Substitutions in a nanobody modelled against a YCII-related protein

The surface covered by this nanobody spanned a loop, a helix and neighboring strands of its target, a YCII-related domain-containing protein. The loop offered methionine and proline, the helix mixed hydrophobic and polar side chains, and the strands carried several glycines and a tryptophan. All structures and binding effects here are computed estimates that only experiments could confirm.

Target sequence: MNAMRIVQATADSEAGRMPSQQELSEMGAFNEQLVAAGIMLAGEGLHATQRGRRIHFGGTAPTVEAGPFGPASEQIAGCWLWDVRSLDEAVEWASRAPLR

Starting nanobody: QVQLVESGGGLVQPGGRLRLSCAASGFTFSRYTMQWYRQSPGTERELVAAINSDGTETDYGDSVKGRFTISRDNAKTTVYLEMNSLKPEDTATYYCSAYNIVLFYWGRGTQVTVSS

Modelled complex:
């Protein structure tokens, strides 16, 4: 089955701050594990919401709101698409992610 | 399809210099943090240098700080590693990598050998 794992934004990701050496090492190892297990189908990181747009529907025509959007914890920084045997397996893999 | 292709490796004498290049394709280069890693046989892969997506921030491993410089050209979708004052301890396979908060991509590596 396919599962989508959404990665929430942080103040750091919204500011475009350099990932730490620890994040680079831990995320690199986690990505290698996902690929080796045959779980990884796709993944993408997004730009900070300052570069984003939201389209509002509800009037006679759509309207467009430009970012940034807040709070960061309510925004998406990226996502994975995984091929897993069950939702429980997806939860087990997601719990291993070295996200902060 | 994503490709990271390293070049510029080779044999150099101690105290010498090399410039590594990594040509990237198949992804939006300007969205990615770029890194150089290295690995010698029997050791763990170690981070050498990193540069954020717009090139405004860099970071270096302690053993190379002051000797190596990472840079990027987003128009040419290329990341560079200038290596000065090379030591035998810098002998390794050097890998280019890209990171977008979610995915890591790796190149095949280029060999750097520092020996007399």
């Amino acid at each position: 089955m396919n599962a989508m794992r959404i990665v929430q934004a942080t103040a750091d990701s919204e500011a475009g701050r350099m990932p730490s050496q620890q994040e680079l090492s831990e995320m690199g190892a986690f990505n290698e594990q996902l690929v080796a297990a045959g779980i990884m189908l796709a993944g993408e990181g997004l730009h900070a919401t300052q570069r984003g747009r939201r389209i509002h529907f509800g009037g006679t025509a759509p309207t467009v709101e430009a970012g940034p959007f807040g709070p960061a914890s309510e925004q998406i920084a990226g996502c994975w698409l995984w091929d897993v045997r069950s939702l429980d397996e997806a939860v087990e893999w997601a719990s291993r992610a070295p996200l902060r | 399809q994503v490709q990271l292709v390293e070049s510029g490796g080779g044999l150099v004498q101690p105290g010498g210099r090399l410039r590594l290049s990594c040509a990237a394709s198949g992804f939006t280069f300007s969205r990615y943090t770029m890194q150089w890693y290295r690995q010698s046989p029997g050791t763990e892969r170690e981070l050498v240098a990193a540069i954020n997506s717009d090139g405004t921030e860099t970071d270096y491993g302690d053993s190379v700080k002051g000797r190596f410089t990472i840079s990027r050209d987003n128009a040419k979708t290329t990341v560079y590693l200038e290596m000065n004052s090379l030591k035998p301890e810098d002998t390794a396979t050097y890998y280019c990598s890209a990171y977008n908060i979610v995915l890591f991509y790796w190149g095949r590596g280029t060999q750097v050998t520092v020996s007399s």

Residues are numbered sequentially along each chain, without an antibody numbering scheme. Every substitution was made in the nanobody, mainly in its binding loops, CDR1 to CDR3. Each trial was compared with the current lead, initially the starting design.

The first trial changed asparagine 52 to arginine in CDR2 and valine 102 to leucine in CDR3. Asn52 had touched target Met18, while Val102 lay against target Gly43, Glu44, Gly78, Cys79 and Trp80 and hydrogen-bonded through its backbone to Asn31 and Trp80. The modelled interaction got weaker. Arg52 bonded to the backbone of target Gly16, but Leu102 touched only Val7 and Trp80 and lost those backbone bonds. Leucine branches farther from the main chain than valine and may have fitted less well.

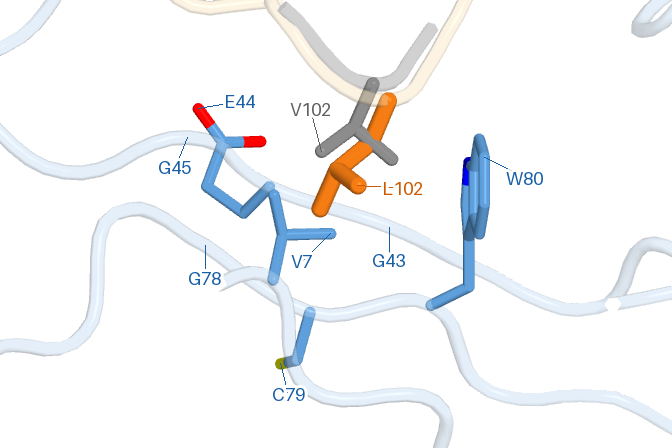
Valine 102 to leucine near target Val7, Gly43 and Trp80, with the old side chain gray, the new one orange and target residues blue. In every panel, a dashed line is a polar contact in that particular model; the text follows the consensus of the predictions, so the two can differ.

Next, CDR1 received arginine 31 to tyrosine and tyrosine 32 to asparagine. Arg31 had formed a salt bridge with target Glu44 and rested on His47, while Tyr32 only grazed Glu44. This design was predicted to bind more tightly and became the current lead. Tyr31 kept the His47 contact without the salt bridge, and Asn32 had no steady partner. An aromatic ring may suit the histidine, although either substitution could have been responsible.

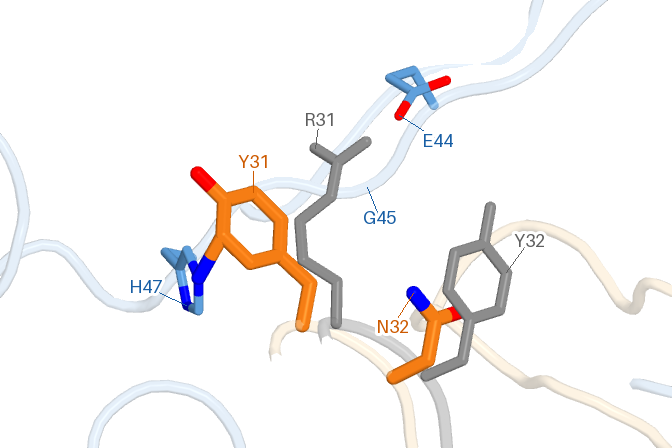
Arginine 31 to tyrosine and tyrosine 32 to asparagine near target Glu44, Gly45 and His47.

Tyrosine 31 to isoleucine was then paired with aspartate 59 to threonine. Tyr31 had leaned on target His47, and Asp59 in CDR2 had hydrogen-bonded to target Gln21. The pair was predicted to be damaging. Ile31 reached target Gly45, Leu46 and His47, but the bonds to Gln21 from position 59 and the backbone of binder Tyr60 disappeared. Losing this polar attachment plausibly outweighed the added packing.

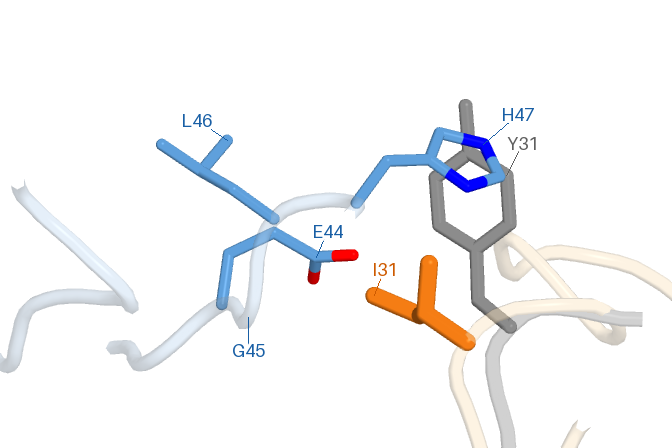
Tyrosine 31 to isoleucine beside target Gly45, Leu46 and His47.

The fourth trial changed threonine 33 to glycine and asparagine 52 to aspartate. Thr33 had touched target Pro19, while Asn52 touched Met18 and bonded to the backbone of Gly16. Predicted binding was far weaker, and the complex could not be modelled reliably. Glycine has no side chain to cover proline, and aspartate cannot donate a side-chain hydrogen bond, so both may have loosened the hold on this loop.

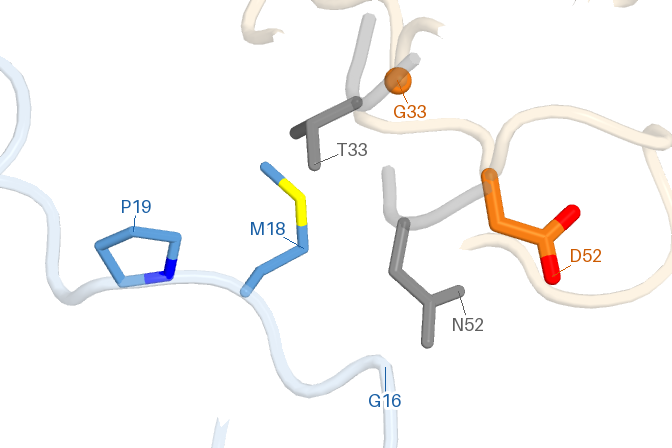
Threonine 33 to glycine and asparagine 52 to aspartate near target Gly16, Met18 and Pro19.

Serine 30 to threonine, threonine 33 to valine and valine 102 to tryptophan came together. The old residues had respectively brushed target His47, covered Pro19 and sat against the strands around Trp80. The modelled interaction got much weaker. Thr30 changed little, Val33 moved to target Met18, and Trp102 reached Val7, Met27, Phe30, Ala97 and Leu99 while leaving Gly43 and Glu44. Binder Tyr99 also lost its bond to target Glu23, suggesting that the bulky ring had displaced CDR3.

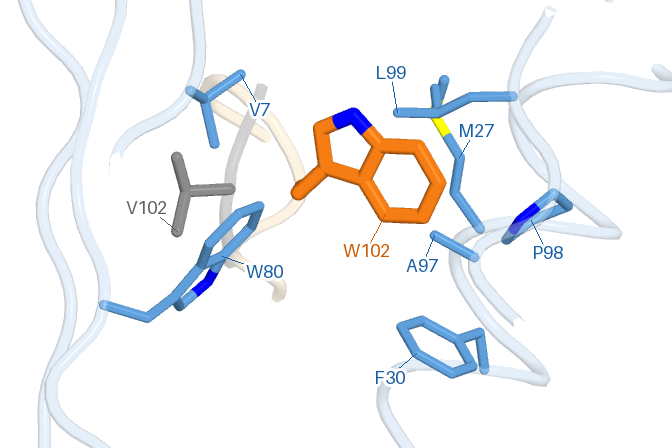
Valine 102 to tryptophan among target Val7, Met27, Phe30 and Trp80.

The sixth trial combined threonine 58 to alanine with tyrosine 99 to aspartate. Thr58 had scarcely met target Met18, whereas Tyr99 in CDR3 lay against Pro19, Leu24 and Met27 and hydrogen-bonded to Glu23. The design was predicted to bind far more weakly, with no dependable placement on the target. Aspartate would bring a negative charge near both hydrophobic side chains and a glutamate, making it the likelier cause.

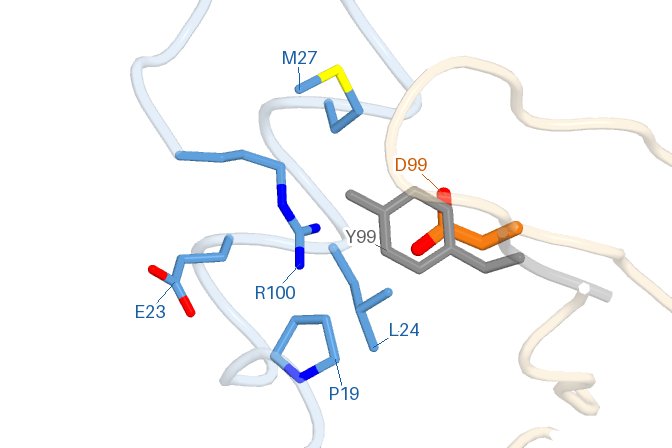
Tyrosine 99 to aspartate near target Pro19, Glu23, Leu24 and Met27.

Glutamine 35 to histidine, tyrosine 99 to phenylalanine and phenylalanine 104 to isoleucine all involved residues touching target Leu24. Tyr99 also bonded to Glu23, and Phe104 lay along the helix at Met27, Gly28 and Asn31. The combination was predicted to be severely damaging and left the binding arrangement uncertain. Removing a hydroxyl and a flat ring may have undermined the grip on the helix, though His35 could also have contributed.

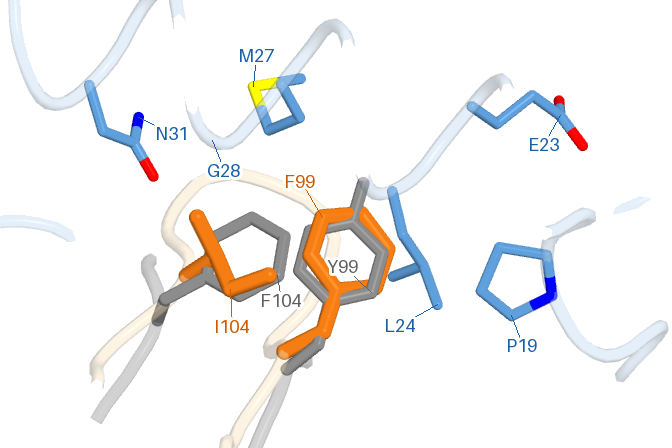
Tyrosine 99 to phenylalanine and phenylalanine 104 to isoleucine near target Glu23, Leu24, Met27 and Gly28.

In the eighth trial, glutamate 57 to asparagine accompanied phenylalanine 104 to aspartate. Glu57 had bonded to the backbone of target Met18, and Phe104 had covered the helix around Gly28. Modelled binding weakened sharply, and no trustworthy complex emerged. Asparagine might be too short to reach the loop, while aspartate would put charge on a largely nonpolar patch.

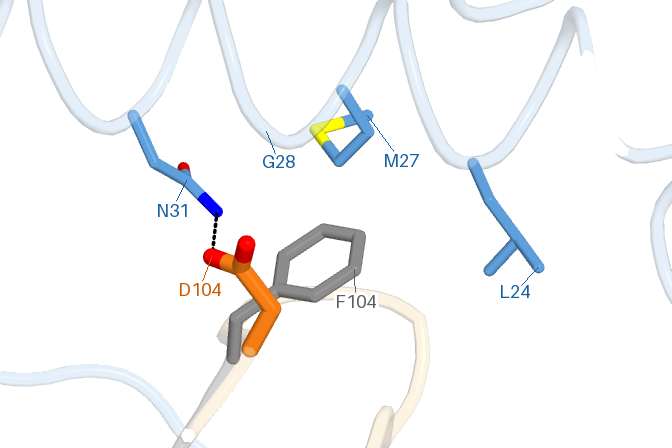
Phenylalanine 104 to aspartate beside target Leu24, Met27, Gly28 and Asn31.

Tyrosine 99 to asparagine was tried with leucine 103 to arginine. Tyr99 had spanned target Pro19, Glu23, Leu24 and Met27, and Leu103 had rested on Met40 and Gly43. This variant was predicted to bind much more weakly. Arg103 preserved leucine's contacts, but Asn99 only skimmed Pro19 and Leu24 and made no bond to Glu23. That pointed to the missing tyrosine as the main cost.

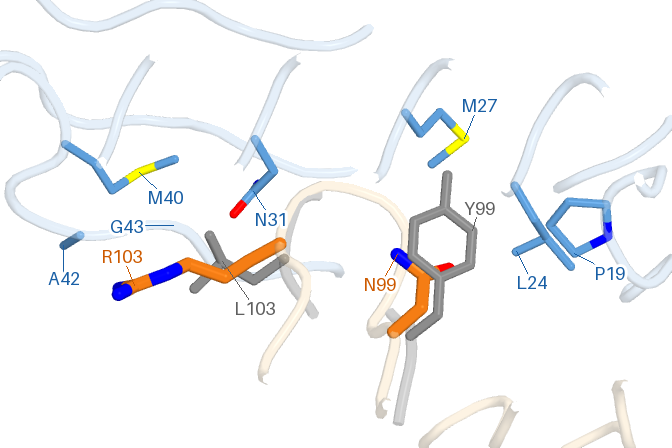
Tyrosine 99 to asparagine and leucine 103 to arginine near target Pro19, Leu24, Met40 and Gly43.

The tenth trial changed isoleucine 51 to asparagine, isoleucine 101 to arginine and valine 102 to isoleucine. Ile51 had grazed target Met18, Ile101 had brushed Ser13, Met27 and Ala77, and Val102 occupied its site beside Trp80. The modelled interaction got stronger, and all three substitutions entered the current lead. Asn51 stayed peripheral, while Arg101 touched target Ser13, bonded to the backbone of Arg17 and formed a salt bridge with Glu23. Ile102 kept valine's packing and added Val7, though it lost the backbone bond to Trp80. Longer reach at either CDR3 position could explain the gain.

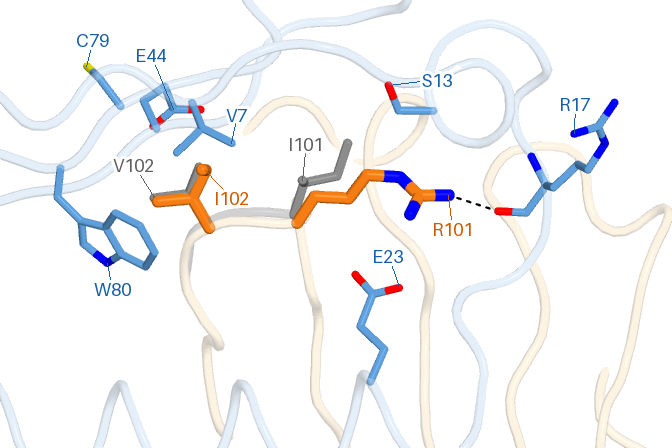
Isoleucine 101 to arginine and valine 102 to isoleucine near target Val7, Ser13, Arg17, Glu23 and Trp80.

Threonine 58 to alanine and tyrosine 99 to phenylalanine were then combined with isoleucine 102 to valine. Thr58 had been marginal at target Met18, Tyr99 bonded to Glu23, and Ile102 extended to Val7. Predicted binding fell steeply. Phe99 still touched target Pro19, Leu24 and Met27, but both its bond to Glu23 and the salt bridge from binder Arg101 were gone. Val102 gave up target Val7 and Cys79. The tyrosine hydroxyl may help organize the contacts around Glu23, but it was not tested alone.

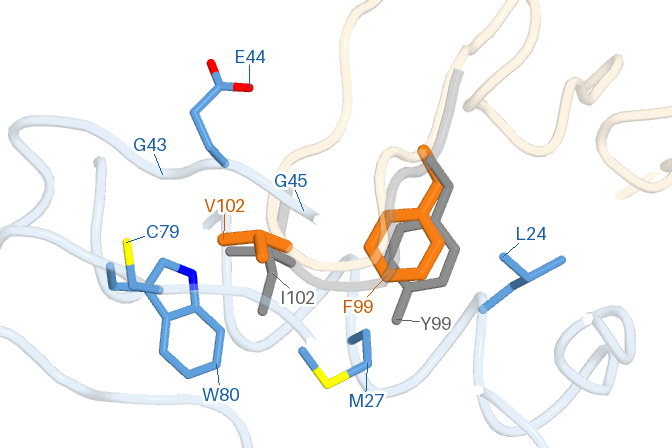
Tyrosine 99 to phenylalanine and isoleucine 102 to valine near target Leu24, Met27, Cys79 and Trp80.

The twelfth trial joined tyrosine 31 to phenylalanine with leucine 103 to arginine. Tyr31 had touched target His47, and Leu103 had touched Met40 and Gly43. The pair was predicted to be advantageous and was carried into the current lead. Phe31 spread across target Gly45, Leu46 and His47, while Arg103 kept leucine's partners, probably through its long hydrocarbon stem. Binder Asn100 gained a bond to the backbone of target Gly43, although Asn52 lost its bond to Gly16. Closer packing along the strand may have helped, and the result suggested that Arg103 had not been the problem in the ninth trial.

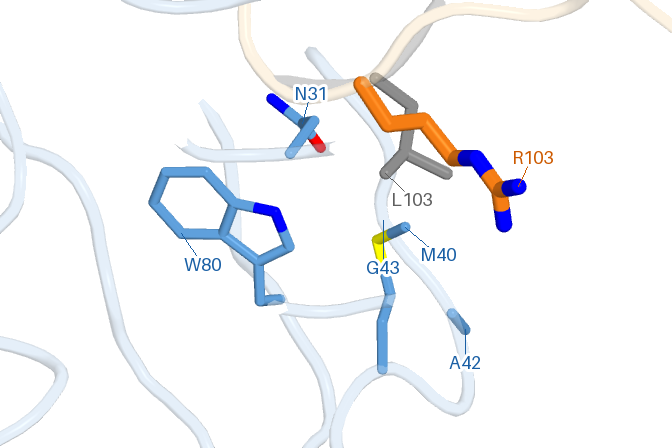
Leucine 103 to arginine beside target Asn31, Met40 and Gly43.

Threonine 58 to asparagine, phenylalanine 104 to glycine and tyrosine 105 to tryptophan followed. Thr58 had brushed target Met18, Phe104 covered the helix, and Tyr105 hydrogen-bonded to Glu44. The modelled interaction became far weaker, and the nanobody's position was uncertain. Glycine probably left the helix uncovered, while tryptophan lacked tyrosine's hydroxyl.

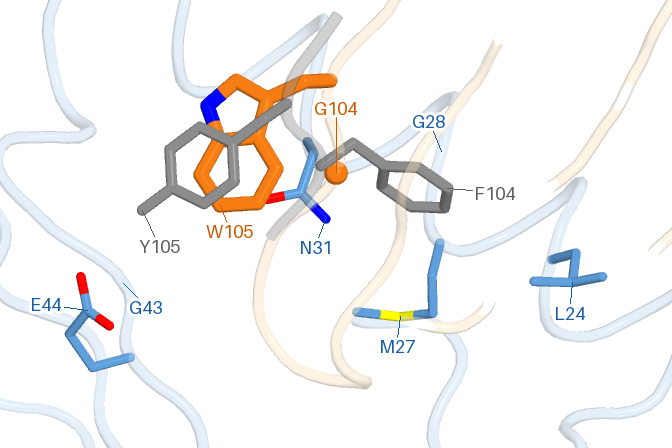
Phenylalanine 104 to glycine and tyrosine 105 to tryptophan near target Leu24, Gly28 and Glu44.

The fourteenth trial changed tyrosine 99 to histidine, asparagine 100 to threonine and isoleucine 102 to phenylalanine. These residues had respectively engaged target Glu23 and the helix, the Gly43 backbone, and the site beside Trp80. Together the substitutions were predicted to be very damaging, yielding no reliable structure. Shorter side chains at 99 and 100 might miss their partners, and a ring at 102 might crowd the strands.

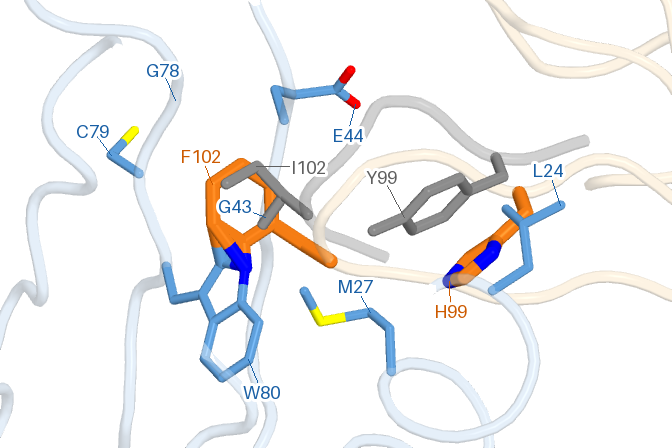
Tyrosine 99 to histidine and isoleucine 102 to phenylalanine near target Leu24, Met27, Gly43 and Trp80.

Asparagine 51 to phenylalanine came with isoleucine 102 to threonine. Asn51 had hardly touched target Met18, while Ile102 fitted among Val7, Trp80 and their neighbors. The design was predicted to bind more weakly. Phe51 remained peripheral, and Thr102 kept most of the packing and bonded to the backbone of target Glu44, but lost Val7. Binder Arg101 and Tyr105 also lost hydrogen bonds. Threonine's new bond may not have repaid the cost of burying a polar group.

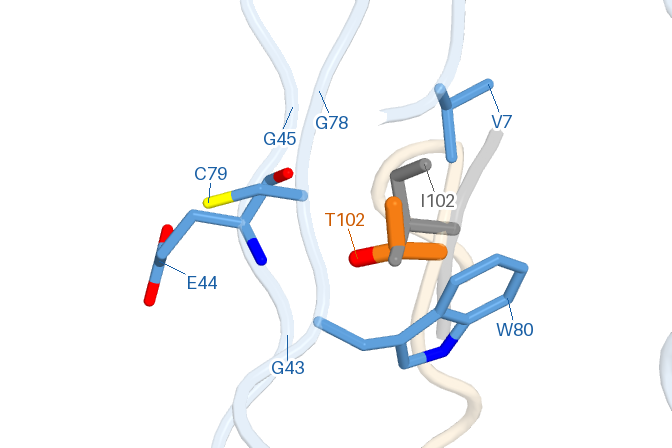
Isoleucine 102 to threonine among target Val7, Glu44 and Trp80.

Arginine 101 to isoleucine, isoleucine 102 to valine and arginine 103 to leucine restored the original CDR3. The outgoing residues had touched target Ser13 and Arg17, the site between Val7 and Trp80, and Met40 and Gly43, respectively. The modelled interaction got much weaker. Ile101 made only glancing contacts, Val102 missed Val7, and Leu103 kept the same partners. Binder Asn100 and Tyr105 lost their bonds to the target strand, suggesting that the replaced trio had helped position the whole loop.

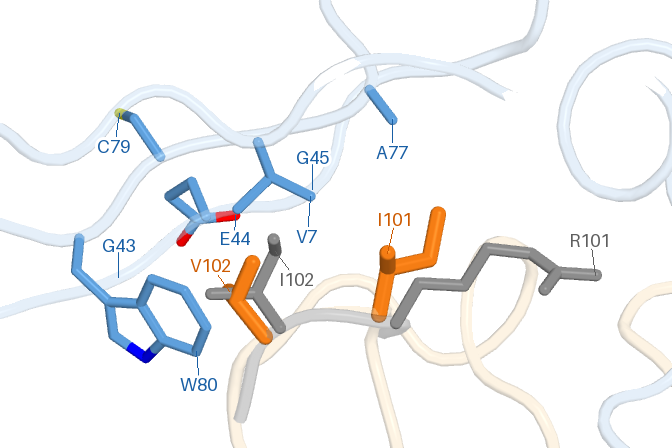
Arginine 101 to isoleucine and isoleucine 102 to valine near target Val7, Ala77 and Trp80.

Another trial made threonine 58 to asparagine, asparagine 100 to threonine and phenylalanine 104 to tyrosine. Thr58 had grazed target Met18, Asn100 bonded to the Gly43 backbone, and Phe104 lay along the helix. Much weaker binding was predicted. Tyr104 retained the helix contacts and added bonds to target Leu24 and Asn31, but Thr100 merely brushed Gly45, and binder Tyr105 released target Glu44. The loosened strand contacts offered the likelier explanation.

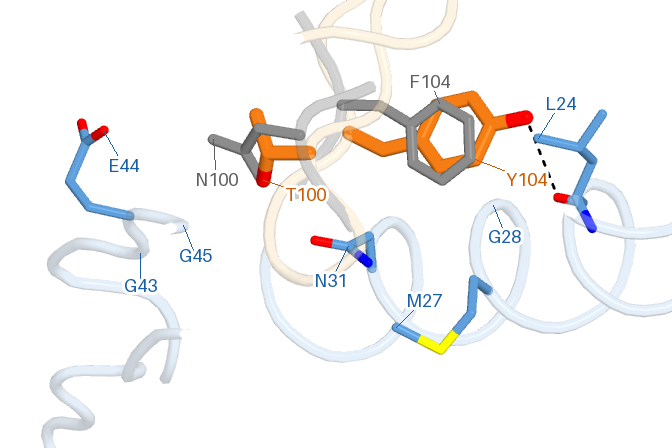
Asparagine 100 to threonine and phenylalanine 104 to tyrosine near target Leu24, Asn31, Gly43 and Glu44.

Threonine 58 to serine was paired with phenylalanine 104 to leucine. Thr58 had scarcely reached target Met18, while Phe104 touched Leu24, Met27, Gly28 and Asn31. The modelled interaction weakened. Ser58 stayed marginal, Leu104 retained only Gly28, and binder Glu57 and Tyr105 lost hydrogen bonds. Leucine apparently could not cover the helix as a flat ring did.

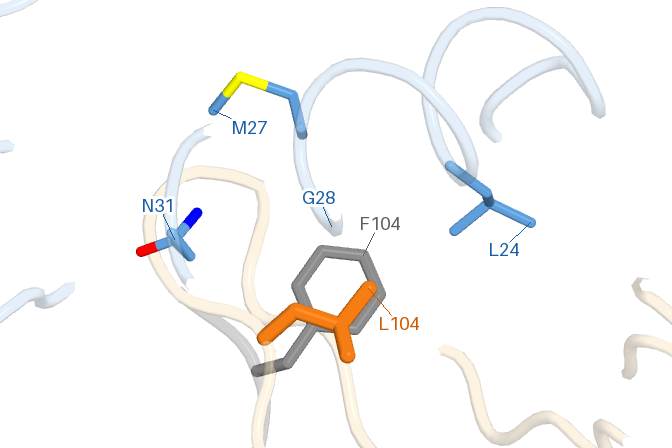
Phenylalanine 104 to leucine beside target Leu24, Met27, Gly28 and Asn31.

The best design overall came from the twelfth trial. It carried Phe31, Asn32, Asn51, Arg101, Ile102 and Arg103, had a confidently modelled interface, and was predicted to bind far more tightly than the starting nanobody.

Final nanobody: QVQLVESGGGLVQPGGRLRLSCAASGFTFSFNTMQWYRQSPGTERELVAANNSDGTETDYGDSVKGRFTISRDNAKTTVYLEMNSLKPEDTATYYCSAYNRIRFYWGRGTQVTVSS

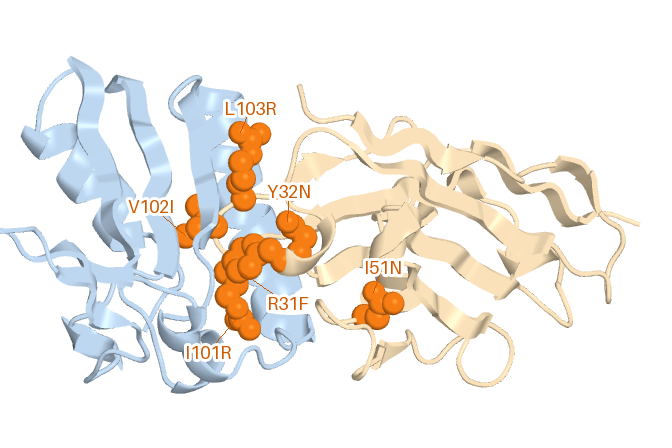
The final complex, with the target pale blue, the nanobody pale orange and side chains that differ from the start as orange spheres.

The predictions favored an interface carried by CDR3, although substitutions always came in groups, so individual preferences remain inferences. Against the target helix, they favored binder Tyr99, with a ring for Leu24 and Met27 and a hydroxyl for Glu23, and Phe104 lying over Gly28. At binder position 102 they favored isoleucine, hydrophobic and branched near the backbone, fitting between target Val7 and Trp80. Binder Asn100 and Tyr105 supplied hydrogen bonds to target Gly43 and Glu44, while long arginines at 101 and 103 reached the target loop and Met40. Arg101's salt bridge did not persist in the final model.

At the edges, the predictions favored an aromatic binder residue 31 against target His47, and keeping Thr33, Asn52, Glu57 and Asp59 along target Met18 to Gln21. They disfavored designs that replaced binder Tyr99 or Phe104, especially with small or charged residues, put a bulky ring or polar group at 102, or gained new contacts at the expense of established hydrogen bonds.